User: Here is a 78-residue minibinder and its target, a Tox-PL domain-containing protein from an unclassified Nonomuraea.

Target, possibly just one domain: MYGTLPGKMAAYPAKIVGYPYNNNELVNINDNDAGLIGRTMGRIRRFIDRGQPTLLPAKSANLPWVGNVNALLRHWLPIHGYATQGGTHRFRVWDPQTGKFHFMTVNEVMTAGQGGAVISPDLRHFVMPREDL

Starting binder: QESFPSSKSLDVIVLTVEVGGEKFQLIVFYPDKSSKPKRVWGFVFDKDKLILFLEVSRNATDKKIRKLAKEILEKILK

Modelled complex:
Amino acid sequence: MYGTLPGKMAAYPAKIVGYPYNNNELVNINDNDAGLIGRTMGRIRRFIDRGQPTLLPAKSANLPWVGNVNALLRHWLPIHGYATQGGTHRFRVWDPQTGKFHFMTVNEVMTAGQGGAVISPDLRHFVMPREDL
Amino acid sequence: QESFPSSKSLDVIVLTVEVGGEKFQLIVFYPDKSSKPKRVWGFVFDKDKLILFLEVSRNATDKKIRKLAKEILEKILK
């Protein structure tokens, strides 16, 4: 089975539990806009500070802890922490396939997210709560 | 606008939920006390596939969240 689309993921809980949940944010990063990347990483950190993880649909072959796998395989990574380790900022993620936590640099997050959604393969999609409320 | 502390992580509980002989992984992310949101997020995985997203009260116990996840899964997996 293929993963849940980012827009469908944000709407899915509202359908099942009767709670309106329309909190997806799409970030189109198919170029090297460092300002946009930095602002997006800042948003992820702010959500973590507020107790809310961000979901990243990821291409499994692009994960640094995954060996050779089917190039079409994708799965979700909840981003729920961050740390500076050896002078390098990293995000903490949960990998549901391995059942383990991993730390990823910003570059590794961006690489993992490229091609993470079937419909928009040149975009990175981050599913977040609404920031402005 | 924001401070950039050296580290911060949500508290995490990883649970198993069993429905109809199938086992699902439930992971729940709790805010630390400095955050104080009213809601916490739970995710139910069938291996690497996200099949259910829960948003519950921050005061919900893991037992209550597991029960809710099981009840919802029973309705959608019939």

How does the binder sit?

Expert: All structures and binding outcomes here are computed predictions, and none comes from an experiment. The binder's first strand and the following loop pair with the target's backbone, Ser6 with target Thr84, Lys8 with target Tyr82 and Leu10 with target His80. Binder Phe29, Trp41, Phe43 and Phe45 cover a largely nonpolar target surface that includes Tyr21, Pro53, Leu55, Pro78 and Pro96. This design is our first reference.

User: Consider S35T/F43S in the binder. Does it raise, lower, or preserve predicted binding?

Expert: It lowers it, and the mutant cannot be placed reliably. In the reference, binder Ser35 hydrogen-bonds to the backbone of target Asp49, and Phe43 rests against target Pro53 and Leu55. Losing that ring may leave a nonpolar patch uncovered, though either mutation could be responsible.

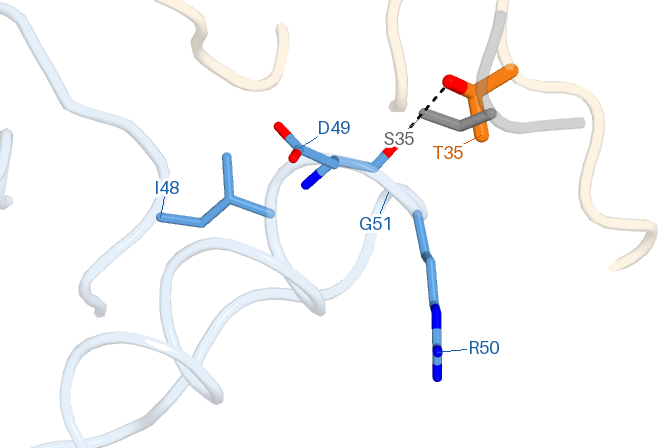
S35T near target Ile48, Asp49, Arg50 and Gly51, with the old side chain gray, the new one orange and target residues blue. Here and below, any dashes link polar atoms that lie close in one sampled model; the text counts only contacts that most of the models share.

User: Would F4Y/F29R/F43W be expected to bind better or worse than the reference?

Expert: Far worse in the prediction, with no dependable pose. Binder Phe4 has no stable contact to lose, but Phe29 lies against target Pro53, Pro78 and His80. Arginine there would put a charge in mostly nonpolar surroundings, while tryptophan at 43 adds bulk nearby.

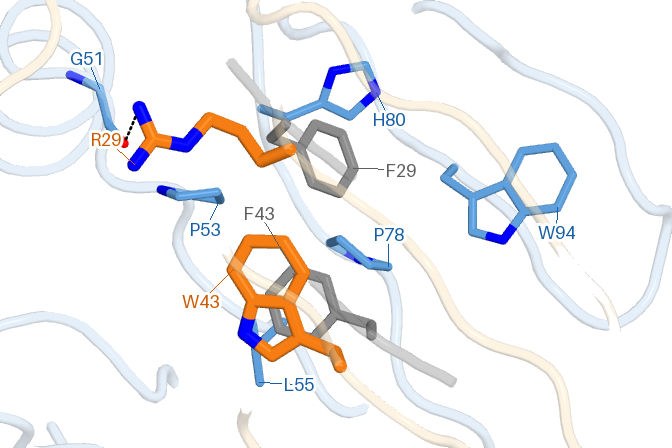
F29R and F43W with target Pro53, Leu55, Pro78 and His80.

User: I only have budget for mutants that improve binding. Does F4L/I27A/I51L qualify?

Expert: It qualifies; predicted binding goes up, and this becomes the reference. Binder Leu4 reaches target His89, and Ala27 keeps isoleucine's contact with target Trp94. Leu51 gives up a backbone hydrogen bond to target Tyr12 and only grazes target Met9. Elsewhere, binder Phe45 gains target Trp94, and Gln25 bonds to the backbone of target Pro96. The smaller residue at 27 may let its neighbours settle closer, but no mutation is isolated.

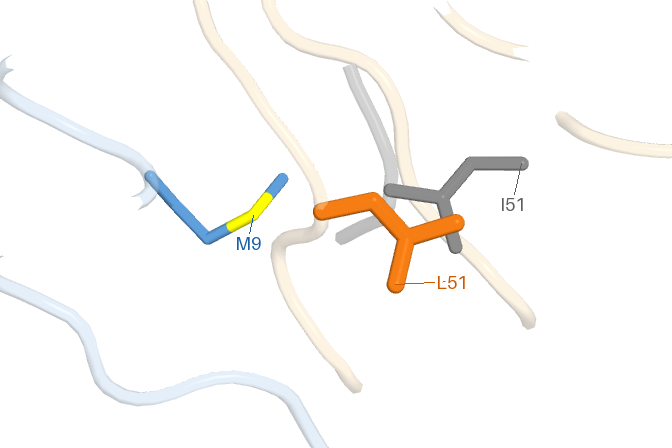
I51L beside target Met9.

User: Predict the consequence of S9D/I76K for target engagement.

Expert: Probably weaker engagement. Binder Asp9 turns serine's hydrogen bond with target Arg92 into a salt bridge, while Lys76, in the helix, loses isoleucine's contact with target Tyr12. An exposed salt bridge may gain too little to repay that loss.

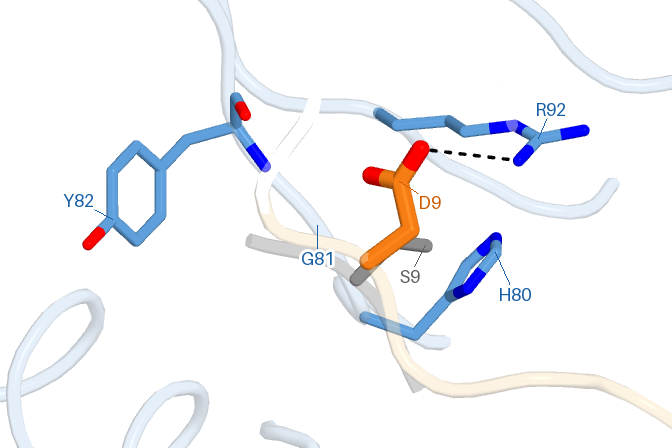
S9D with target His80, Tyr82 and Arg92.

User: What does F29L/L51K/I72M do to predicted binding?

Expert: It lowers it sharply, leaving the pose uncertain. Binder Leu51 and Ile72 only skim the target in the reference, so suspicion falls on Phe29. Leucine is nonpolar but may not span target Pro53, Pro78 and His80 as the flat ring does.

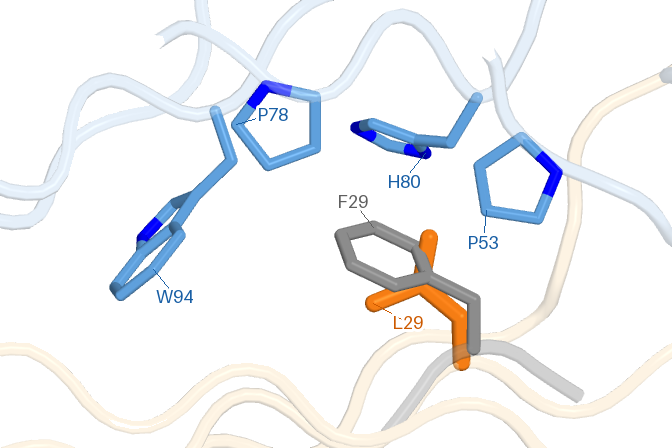
F29L among target Pro53, Pro78, His80 and Trp94.

User: Would L10F/K47N/I76Y fare better or worse than the reference?

Expert: Far worse, as modelled, and no reliable pose emerges. Binder Leu10 nestles among target Gly51, Gln52, Pro53 and His80, and a larger ring could disturb its backbone pairing there. The other mutations alter a faint contact with target Pro96 and Gln97 and the contact with target Tyr12, so they may contribute.

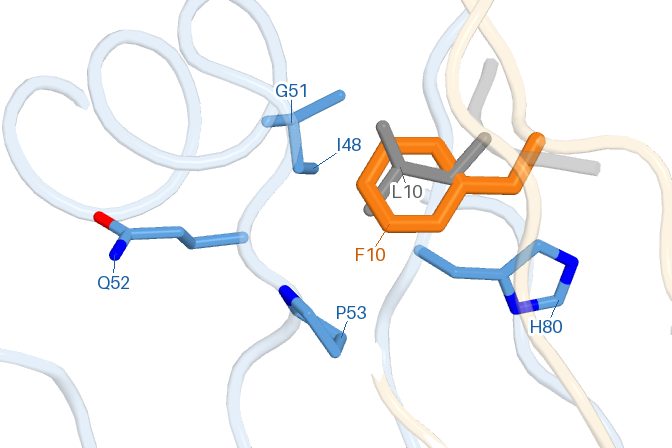
L10F with target Ile48, Gly51, Gln52, Pro53 and His80.

User: Does L4I/W41F/F45L earn a place in my budget?

Expert: It doesn't; predicted binding goes down and the pose moves. Binder Ile4 loses target His89, and Phe41 trades target Tyr21 for Gln52. Leu45 keeps target Pro96 but loses Pro78 and Trp94, and binder Gln25 also lets go of Trp94 and Pro96. The smaller side chains seem to cover this surface less well.

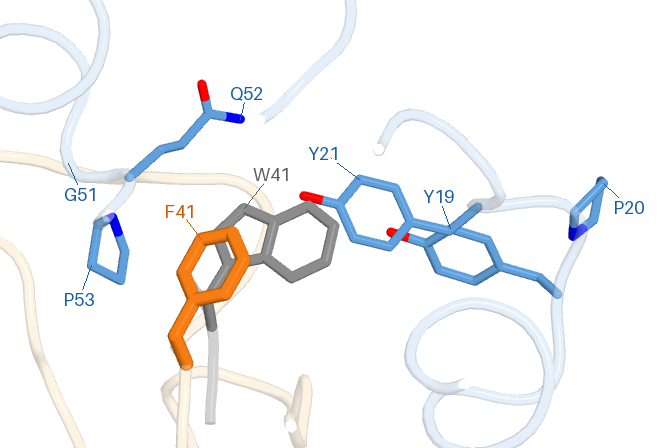
W41F with target Pro20, Tyr21, Gln52 and Pro53.

User: What should F45M/K47E/L54V mean for engagement?

Expert: Probably weaker engagement. Binder Met45 keeps target Trp94 and Pro96 but exchanges Pro78 for Trp76. Glu47 only brushes target Arg74 and His75, and Val54 drops a faint contact with target Ile16. The backbone pairing of binder Asp48 with target Trp76 also disappears. A flexible methionine may brace this region less well than a ring.

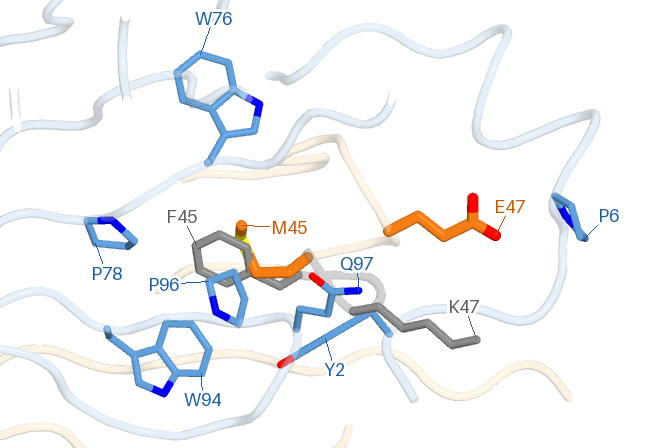
F45M and K47E with target Trp76, Pro78, Trp94, Pro96 and Gln97.

User: Consider F43W/K49M/L52Y. Is predicted binding raised, lowered, or preserved?

Expert: Lowered, despite new contacts from binder Met49 to target Gly3 and from Tyr52 to target Ile16. Binder Trp43 keeps target Pro53 but loses Leu55, and Asp48 again loses its pairing with target Trp76. Gains at the rim apparently cannot offset these losses.

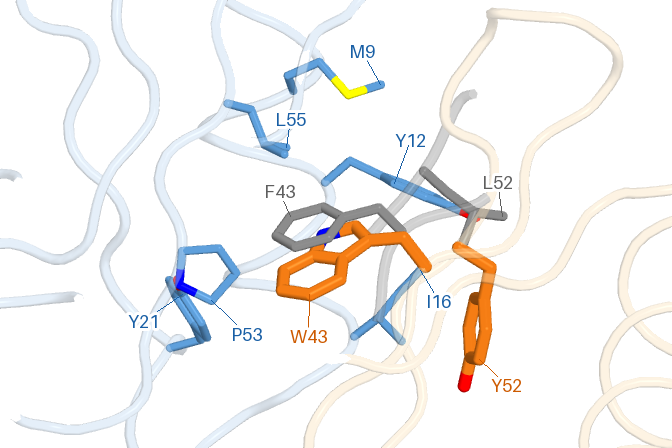
F43W and L52Y with target Ile16, Tyr21, Pro53 and Leu55.

User: Would L10A/K49R/L50F bind better or worse?

Expert: The prediction is far worse, without a trustworthy pose. Alanine at binder position 10 would leave space beside target Pro53 and His80, while the other two mutations change residues near target Trp76. Together with the L10F mutant, this suggests leucine is the size that fits, though neither tests it alone.

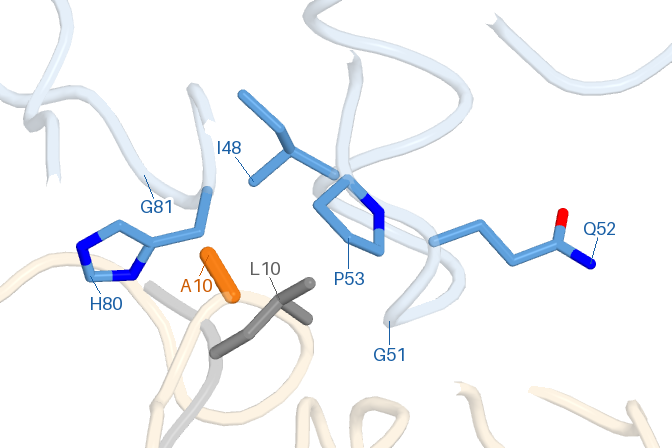
L10A with target Ile48, Gly51, Gln52, Pro53 and His80.

User: Is P37R/W41Y/I72K worth the budget?

Expert: It is; predicted binding rises, making this the new reference. Where proline hardly reached target Arg50, binder Arg37 hydrogen-bonds to its backbone and lies along target Gly51 and Gln52. Tyr41 keeps target Tyr21, gives up Pro53, adds Pro20 and hydrogen-bonds to Gln52, which phenylalanine's side chain cannot do. Lys72 sheds only a faint contact with target Tyr12. The new polar contacts plausibly explain the gain, though their shares are unknown.

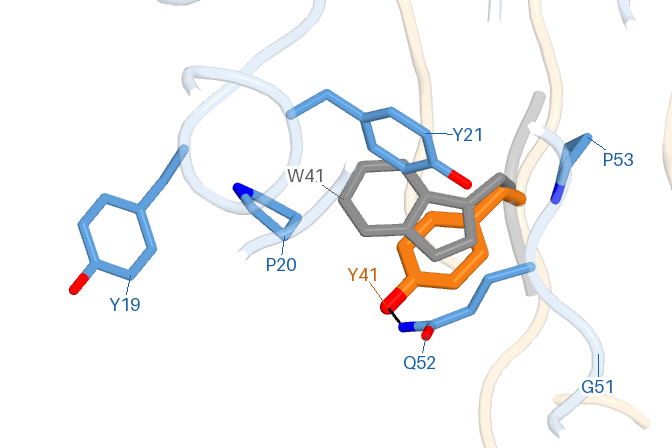
W41Y with target Pro20, Tyr21, Gln52 and Pro53.

User: Predict the effect of S6L/Q25M/F43D on engagement.

Expert: Probably much weaker engagement, with the pose unresolved. Aspartate would put a charge where binder Phe43 meets target Tyr21, Pro53 and Leu55. Methionine cannot reproduce binder Gln25's hydrogen bond to the backbone of target Pro96, and leucine might disturb Ser6's pairing with target Thr84.

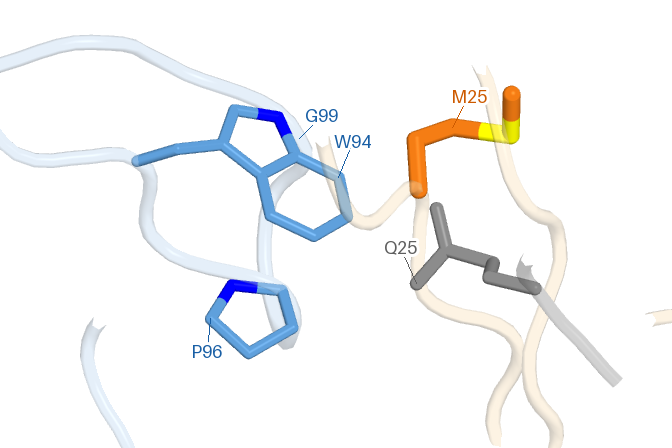
Q25M, laid onto the reference's pose, with target Trp94, Pro96 and Gly99.

User: Does S35V/F45E raise, lower, or preserve predicted binding?

Expert: It lowers it greatly, and the binder shifts. Binder Val35 makes only glancing contact with target Asp49 and Arg50, where serine by now has no stable partner. Glu45 retains target Pro96 but loses Pro78 and Trp94, and binder Gln25 loses its bond to Pro96. A carboxylate seems poorly suited to this nonpolar patch.

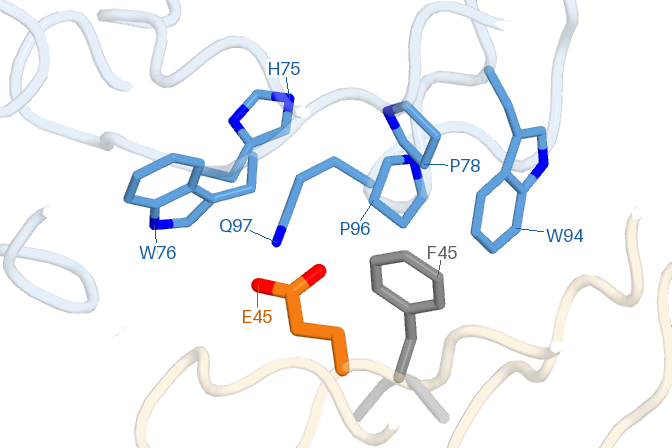
F45E with target Trp76, Pro78, Trp94 and Pro96.

User: Would Y41K/L50N/F53E do better or worse than the reference?

Expert: Worse, by prediction, with a displaced pose. Binder Lys41 and Glu53 both hydrogen-bond to target Asn24, but position 41 abandons target Pro20, Tyr21 and Gln52. Asn50 keeps target Trp76 and loses Ile16. The new bonds seem a poor trade for the nonpolar contact.

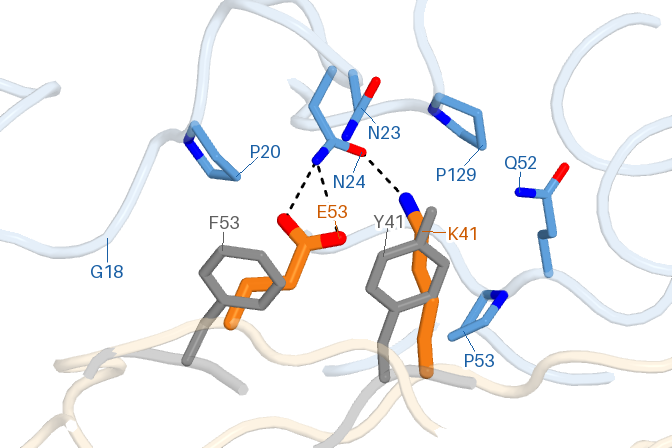
Y41K and F53E with target Pro20, Asn24, Gln52 and Pro53.

User: Does Y41V/D48A/L50E qualify for the budget?

Expert: It doesn't; predicted binding is about flat, so the reference stays. Binder Ala48 keeps aspartate's contact with target His75 and its pairing with Trp76, which needs only the backbone. Glu50 stays against target Trp76 and swaps Ile16 for Leu55. Val41 replaces all of tyrosine's contacts with target Pro53, and the contacts don't explain why that costs so little.

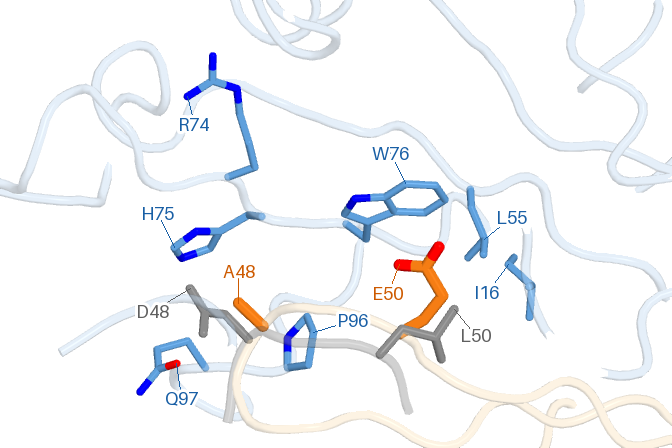
L50E and D48A with target Ile16, Leu55, His75 and Trp76.

User: What is the likely consequence of S35V/E71A for engagement?

Expert: Probably stronger engagement, so it becomes the reference. Binder Val35 now rests against target Arg50, perhaps using the nonpolar stem of that side chain, and Pro5 gains target Thr84. Position 71 has no stable target contact before or after, though alanine could steady the helix. Since S35V appears here too, F45E is the likely cause of the earlier drop.

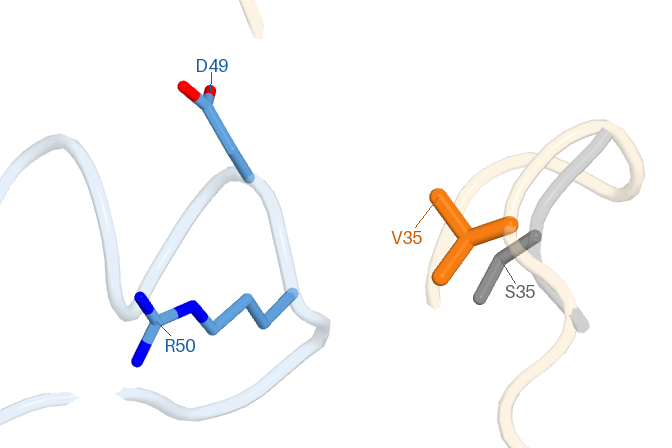
S35V beside target Asp49 and Arg50.

User: Which design comes out best overall?

Expert: This last one, which carries F4L/I27A/S35V/P37R/W41Y/I51L/E71A/I72K. It has a confidently modelled interface and is predicted to bind far better than the start.

Final binder: QESLPSSKSLDVIVLTVEVGGEKFQLAVFYPDKSVKRKRVYGFVFDKDKLLLFLEVSRNATDKKIRKLAKAKLEKILK

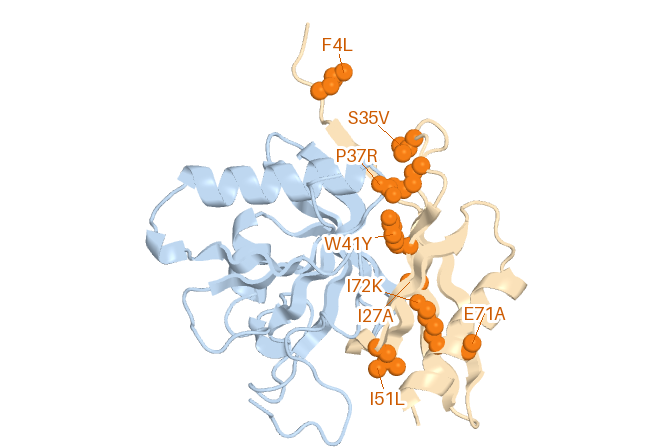
The whole final complex, with the target pale blue, the binder pale orange and side chains that differ from the start as orange spheres.

User: So what does this target want from a binder?

Expert: The predictions favor backbone pairing around a nonpolar centre, although grouped mutations make each position's role an inference. Binder positions 8, 10 and 48 pair with target Tyr82, His80 and Trp76. Leucine suits position 10, and phenylalanine suits 29, 43 and 45, which together cover target Pro53, Leu55, Pro78, Trp94 and Pro96. Every mutant altering any of those four binder residues is predicted to bind worse.

Around that centre, they favor a small residue at 27 beside target Trp94, glutamine at 25 for the backbone of target Pro96, and valine at 35 and arginine at 37 for target Arg50. Tyrosine at 41 offers both a ring and a hydrogen bond to target Gln52, though that position, like 48 and 50, shows some tolerance. Avoid charging or resizing the central side chains, or giving up their contacts for new ones at the rim.